# Fitting a nanobody to an EF-Tu/IF-2/RF-3 family GTPase

This site asks a binder to cover exposed hydrophobic side chains while accommodating the charges around them. It consists of β-strands and adjoining loops on the target, an EF-Tu/IF-2/RF-3 family GTPase from Eubacteriales.

Target sequence: MRLFDFLKKTKTDVELYYEEREKQERNASSFCNFGENETFRLTVQDAFSIFGRGTVVVGKIEYGTIKVGDILTLQRIDGTSREVSVMRIELFRKMVNTASAGENVGILLGEIGRNQVGKEDILIK

Starting nanobody (VHH): EVQLVESGGGTVQPGGSLRLSCEVSGTDISTRSTGWDRQAPGKQRELVATIIGEDFTFYADSVKGRFAISRDKDKNTVYLEMNNLKPEDTAVYYCDVAELFVENPEAGTSWGQGTQVTVSS

The predicted pose of the binder on its target:
């Protein structure tokens, strides 16, 4: 059996591409509608406290932007939620005033203790 | 005060592996940003990898998939596993520990004296 015999299936490949594209468009449309009410989203990958400073969460910004002074909604994995404030933002050794999708950040949160946030919690605005 | 002692450098062939260690004293790494920078001859020091918290990591594009940073809180030690080493990885590697959320990041960062890594063909 020769390795190149599979190259003769080009017509079915085109049909499969169109099928997959239609599925992706359907899924993307549903996903896009879900996100219209959020201008920022980050899933907490880790959290810890800094004595005298407050609670830090770290994660990658999934979409949108934040700035120092923003009020975010913390959605806990147990289904509860509360508002928290962005006190400081850090991009690995650089304190910044704003950050955007794709960036890995540390966020110093106000008005919240370490035991009130955990891994997998979601920050949205 | 804060002291950082690097070890594990050396000379390897291309494709080889090394594991760097950095023992930290004088501060607790669990609430700090810790990491590794490197400086090749005639080049500026560049960030290689950093870790915050338990496993929140960042890597320079040039080392993604080849290097792995980790730390042991009980030993207050930071590690860099370097795999598939290339000649362009030849540099002095510096361990760093940095305070988070400070106005002057240079003043909040402590550095080791460095360990030489040489990848020779």
């Amino acid at each position: 059996m020769r390795l190149f015999d599979f190259l003769k299936k080009t017509k079915t490949d085109v049909e499969l591409y169109y099928e997959e594209r239609e599925k992706q468009e359907r899924n993307a449309s549903s996903f896009c509608n879900f996100g219209e009410n959020e201008t920022f989203r980050l899933t907490v990958q880790d959290a810890f406290s800094i004595f005298g400073r407050g609670t830090v969460v770290v994660g990658k910004i999934e979409y949108g932007t934040i700035k120092v002074g923003d009020i975010l909604t913390l959605q806990r994995i147990d289904g509860t939620s509360r508002e928290v404030s962005v006190m400081r933002i850090e991009l690995f050794r650089k304190m910044v005033n704003t950050a955007s999708a794709g960036e890995n950040v540390g966020i110093l949160l106000g008005e919240i203790g370490r035991n009130q946030v955990g891994k997998e919690d979601i920050l949205i605005k | 005060e804060v002291q950082l002692v690097e070890s594990g450098g050396g000379t390897v062939q291309p494709g080889g592996s090394l594991r760097l260690s950095c023992e930290v004293s004088g501060t607790d790494i669990s609430t700090r940003s810790t990491g590794w920078d490197r400086q090749a001859p005639g080049k500026q020091r560049e960030l290689v990898a950093t870790i915050i918290g338990e496993d929140f990591t960042f890597y320079a594009d040039s080392v993604k998939g080849r290097f792995a940073i980790s730390r042991d809180k009980d030993k207050n030690t930071v590690y860099l596993e370097m795999n598939n080493l290339k000649p362009e990885d030849t540099a002095v590697y510096y361990c760093d520990v940095a305070e988070l959320f400070v106005e002057n990041p240079e003043a909040g960062t402590s550095w080791g004296q460095g360990t030489q890594v040489t990848v020779s063909s």

Residues are numbered sequentially along each chain, without an antibody numbering scheme. All structures and binding effects here are computed rather than measured. Each variant is made from, and compared with, the current lead, which is initially the starting nanobody.

## 1. E54D

Binder E54, in CDR2, makes a backbone hydrogen bond to target D46, despite their like charges. Can E54D be regarded as beneficial for predicted binding?

No, it is inconsequential and is not kept. D54 retains the bond and adds a salt bridge to target K119, but the two acids remain close.

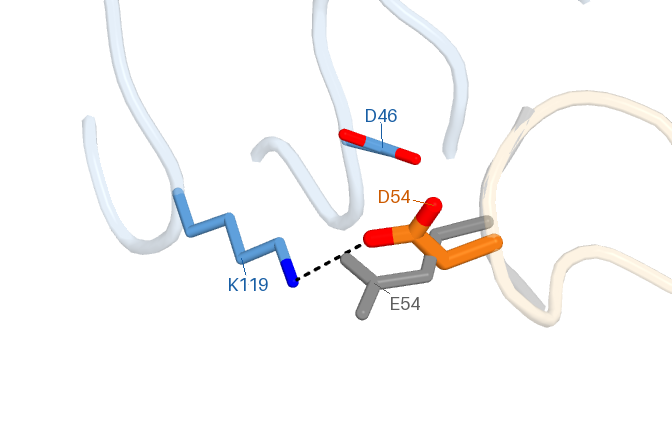
E54D beside target D46 and K119, with the old side chain gray, the new one orange and target residues blue. Here and below, any dashes link polar atoms that lie close in one sampled model; the text follows the consensus of the predictions, so the two can differ.

## 2. L100V

Binder L100, in CDR3, rests against target F48, I50 and E90. Does L100V damage predicted binding?

It doesn't; binding is stable in the model, and the current lead stands. Valine loses target F48. Target R93 trades its salt bridge with binder D37 for contacts with binder S33 and A98, so gains may offset losses.

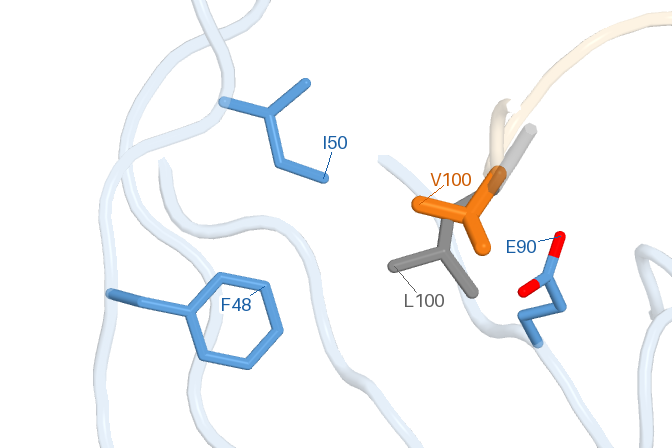
L100V with target F48, I50 and E90.

## 3. F101W

Binder F101, in CDR3, nestles among target I50, V56, R88 to E90 and G106 to L108, with backbone hydrogen bonds to R53 and E90. If only improvements are worth keeping, does F101W qualify?

It doesn't; predicted binding goes down sharply. No reliable pose emerges, but the larger indole plausibly overfills the pocket.

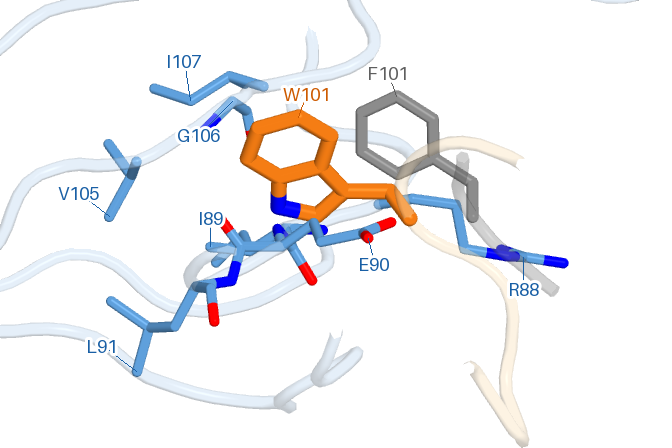
F101W overlaid on the earlier pose, near target R88 to L91 and V105 to I107.

## 4. E99R

Binder E99, in CDR3, only grazes target E90. Does the E99R variant show enhanced predicted affinity over the current lead?

No, it is diminished, so E99 stays. A positive charge near an acid might seem attractive, but the model cannot place this variant reliably, leaving the decline unexplained.

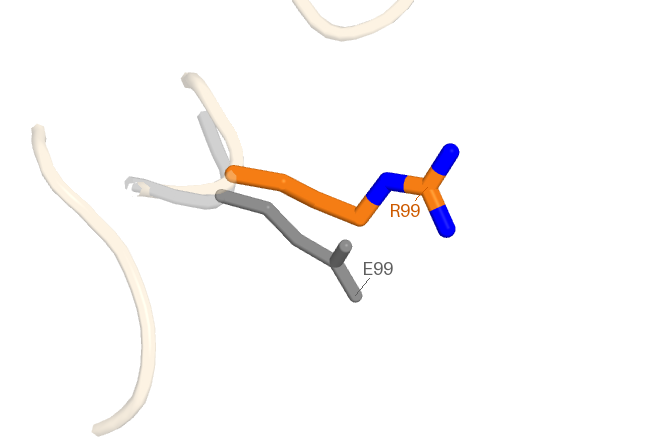
E99R, with no target residue close enough to be drawn.

## 5. L100G

L100G removes the binder side chain that meets target F48, I50 and E90. Is this variant a weaker or stronger partner?

Much weaker, the prediction suggests, and no dependable pose is found. Glycine probably gives up hydrophobic contact while loosening the loop that presents binder F101.

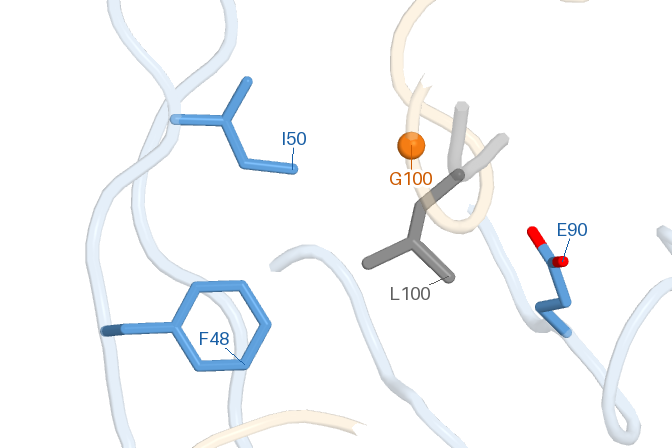
L100G overlaid on the earlier pose, with target F48, I50 and E90.

## 6. D96M

Binder D96, in CDR3, forms a salt bridge with target R93. Does D96M strengthen binding?

Yes, predicted binding strengthens, and this variant becomes the current lead. M96 and binder framework residue L47 now lie against target R93, while binder T50 hydrogen-bonds to it. Arginine offers surface for packing as well as a charge, and these contacts apparently outweigh the lost bridge.

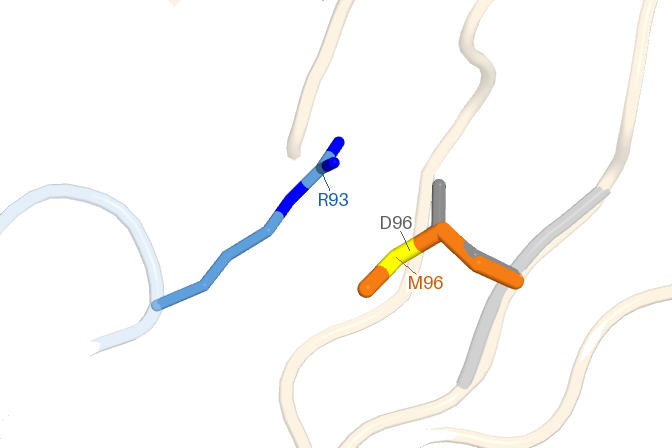
D96M beside target R93.

## 7. F101I

The ring of binder F101 occupies the pocket lined by target I50, V56, L108 and their neighbours. Can F101I be regarded as beneficial?

No, it is predicted to be detrimental. Isoleucine keeps both backbone hydrogen bonds but loses packing with target I50, I89, G106 and I107, and the binder's L47 and T50 contacts with target R93 disappear. Hydrophobicity without the ring's shape seems insufficient.

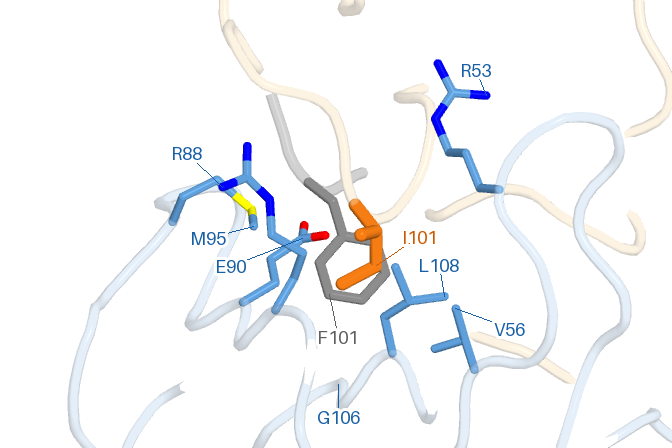
F101I among target residues including V56, R88, E90 and L108.

## 8. L100W

Binder L100 spans target F48, I50 and E90. Does L100W damage binding?

It does; predicted binding suffers badly. Tryptophan also reaches target V58 and G106, but the pose shifts and binder L47 leaves target R93. The extra bulk may force a poorer overall fit.

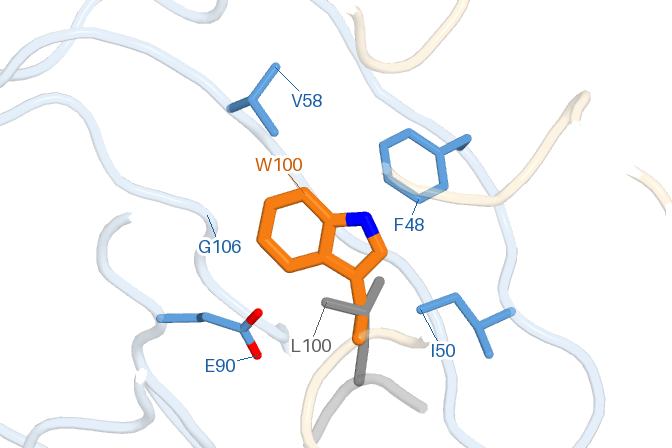
L100W with target F48, I50, V58, E90 and G106.

## 9. I52V

In the current lead, CDR2 residue I52 leans on target F48. Does I52V qualify as an improvement?

It qualifies; predicted binding goes up, and the mutation is carried forward. V52 touches both target F48 and F92. Binder S33 and F56 also gain target F92, and binder F58 reaches target N104. Removing one carbon may let the surfaces settle closer.

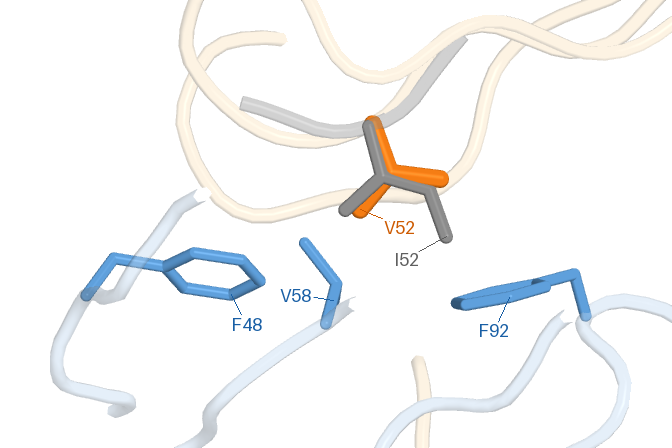
I52V with target F48, V58 and F92.

## 10. E103D

Binder E103, in CDR3, lies against target M95. Does the E103D variant show enhanced affinity?

No, predicted affinity is comparable, and E103 stays. The shorter aspartate scarcely reaches target M95, suggesting that this contact contributes little.

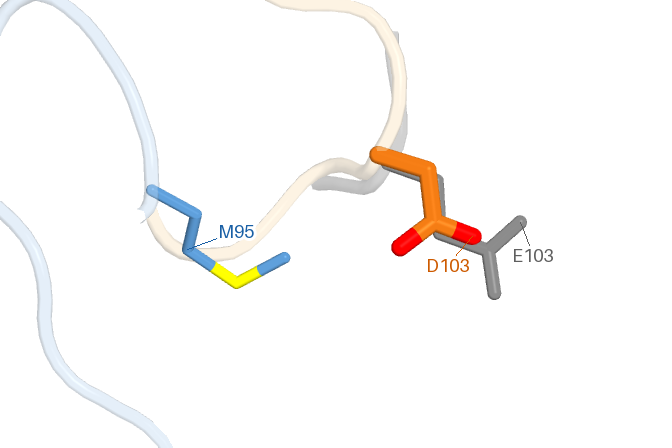
E103D beside target M95.

## 11. G53T

Binder G53, in CDR2, just brushes target D46 and F48. Is the G53T variant a weaker or stronger partner?

Weaker, according to the model. Threonine contacts both residues and hydrogen-bonds to target D46. However, binder E54 loses its backbone bond to that residue, and binder S33 and F58 lose target F92 and N104, respectively. The added side chain may unseat the loop.

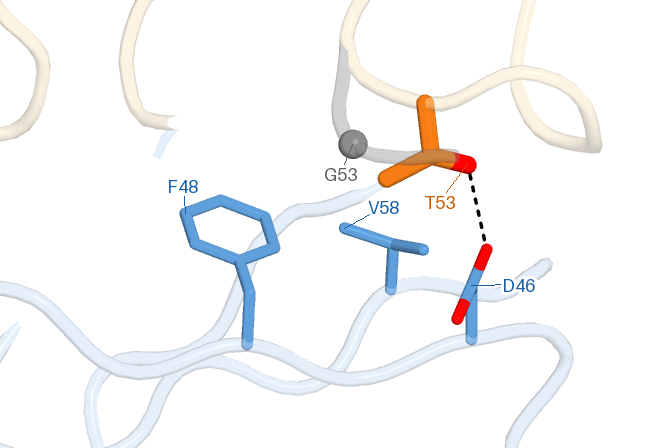
G53T with target D46, F48 and V58.

## 12. E54D

Binder E54 still makes its backbone hydrogen bond to target D46. With I52V+D96M now in place, does E54D strengthen binding?

No, predicted binding gets weaker. D54 keeps the bond but brings its charge near target D46, this time without a salt bridge to target K119, and binder P105 loses target K94. Uncompensated repulsion could explain why a once neutral mutation now hurts, although a similar repulsion involving binder D55 disappears.

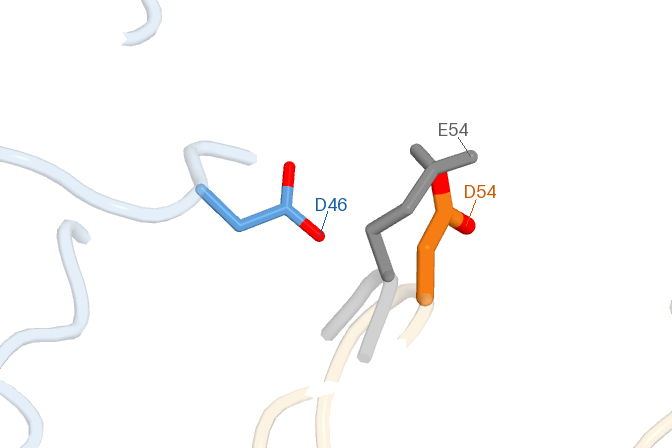
E54D beside target D46.

## 13. F101E

Binder F101 sits in its target pocket, now also touching target M95. Can F101E be regarded as beneficial?

No, it is predicted to be highly detrimental, and no trustworthy pose results. Even with target R53 and R88 nearby, burying a carboxylate among nonpolar side chains is probably costly.

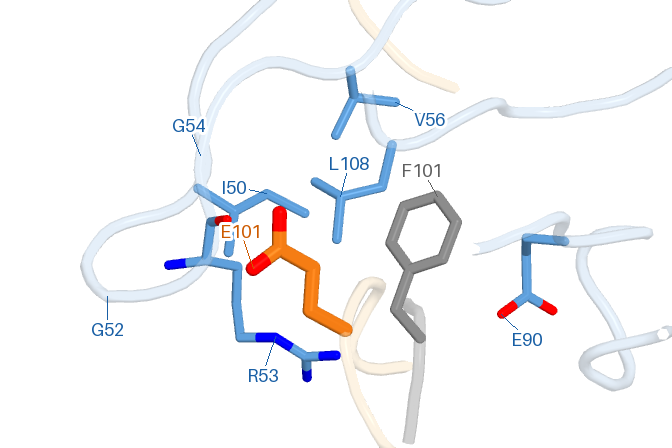
F101E overlaid on the earlier pose, near target I50, R53, V56, E90 and L108.

## 14. G53P

Binder G53 makes only glancing contact with target D46 and F48. Does G53P damage binding?

It does; modelled binding suffers. Proline meets target F48 and binder E103 gains a salt bridge to target R88, but binder E54 loses its backbone bond to target D46. Threonine causes the same loss, suggesting that this turn needs glycine's small size or flexibility.

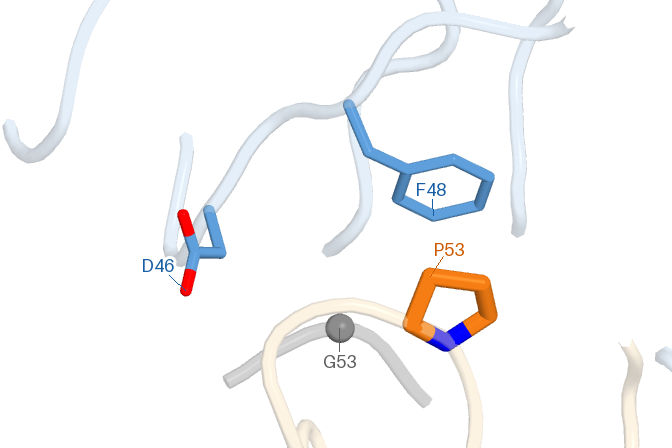
G53P with target D46 and F48.

## 15. F58N

Binder F58, in CDR2, rests on target F92 and N104. Does F58N qualify as an improvement?

It qualifies; predicted binding rises, giving a new current lead. Asparagine still touches target F92 and hydrogen-bonds to the backbone of target N104. The pose shifts, bringing binder T31, L47 and D55 to target F48, F92 and Q45, respectively, while some other contacts with target F92 and R93 lapse. An amide likely suits the exposed backbone here, though the repositioning may also contribute.

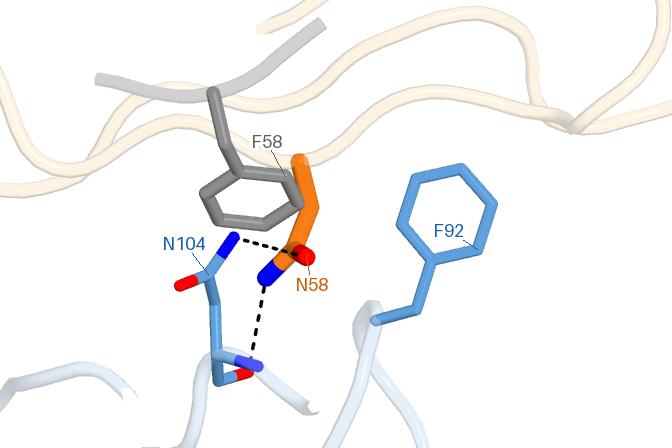
F58N with target F92 and N104.

## 16. L100P

Binder L100 now contacts target F48 and I50 and makes a backbone hydrogen bond to target R53. Does the L100P variant show enhanced affinity?

No, predicted affinity is greatly diminished. Proline retains only target I50, and binder T31 and D55 lose target F48 and Q45, respectively. Since valine gives up F48 harmlessly, proline's rigid backbone and missing amide hydrogen are the likelier causes.

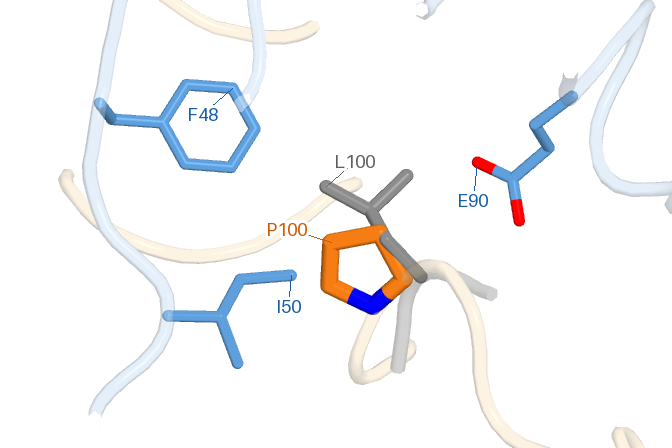
L100P with target F48, I50 and E90.

## 17. F101R

The pocket around binder F101 includes target E90 alongside V56, I89, I107 and L108. Is the F101R variant a weaker or stronger partner?

Far weaker in the prediction, with no convincing pose. Any attraction to target E90 apparently cannot replace the ring's fit, and neither charge tried seems to suit this pocket.

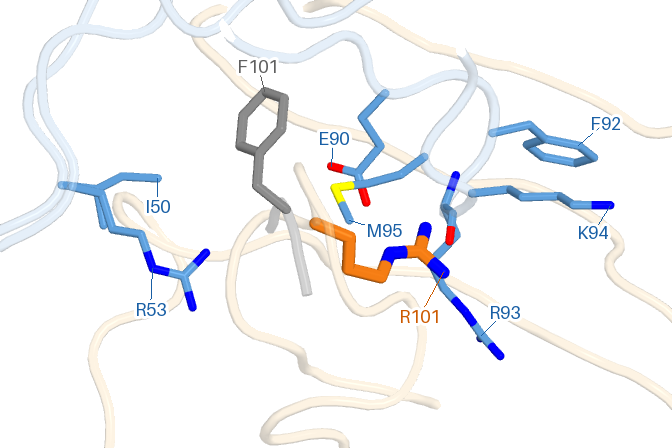
F101R overlaid on the earlier pose, near target I50, R53, E90 and F92 to M95.

## 18. F56V

Binder F56, in CDR2, covers target Q45, V58, G59, N104 and V105. Does F56V strengthen binding?

Yes, predicted binding strengthens, and the mutation is kept. Valine retains target Q45, V58 and N104, and binder V52 now reaches target V58, although binder D55 loses its backbone bond to target Q45. A compact side chain may seat CDR2 better against the strands.

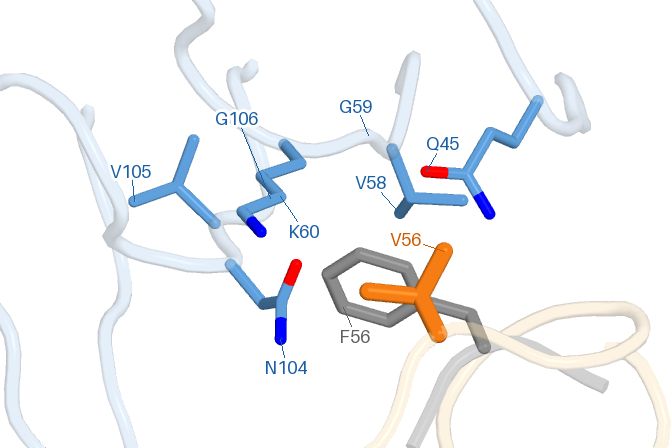
F56V among target residues including Q45, V58 and N104.

## What the predictions favor

The best design carries I52V+F56V+F58N+D96M. It is predicted to bind far better than the starting nanobody, and its interface is modelled with confidence.

Final sequence: EVQLVESGGGTVQPGGSLRLSCEVSGTDISTRSTGWDRQAPGKQRELVATIVGEDVTNYADSVKGRFAISRDKDKNTVYLEMNNLKPEDTAVYYCMVAELFVENPEAGTSWGQGTQVTVSS

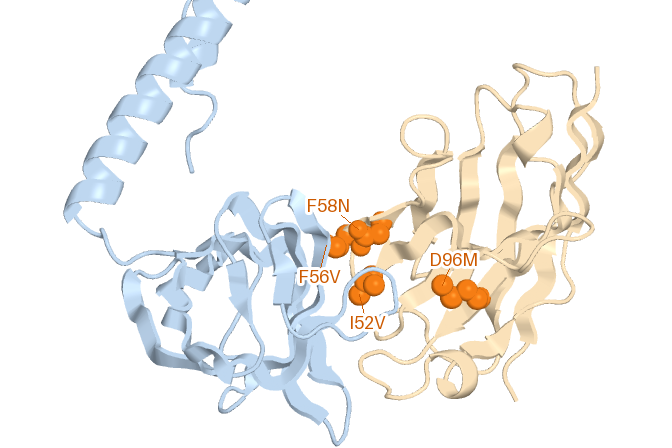
The final complex, with the target pale blue, the binder pale orange and the mutated side chains as orange spheres.

The predictions favor a hydrophobic anchor in CDR3. Binder F101 fills the pocket around target I50, V56 and L108, where tryptophan, isoleucine and charged replacements all fare worse. Binder position 100 needs a medium aliphatic side chain, leucine or valine, beside target I50. Glycine, proline and tryptophan are best avoided there, as is arginine at binder position 99.

In CDR2, the models favor compact side chains: valines at 52 and 56 over target F48 and V58, and asparagine at 58 to bond with the backbone of target N104. Binder position 53 does better as glycine than as threonine or proline, and shortening binder E54 offers no gain.

Around target R93, the favored arrangement combines packing from binder L47, T50 and M96 with a salt bridge from binder D37 and a hydrogen bond from binder T109. Across the site, the predictions argue against adding bulk that wins local contacts but displaces those of neighbouring residues.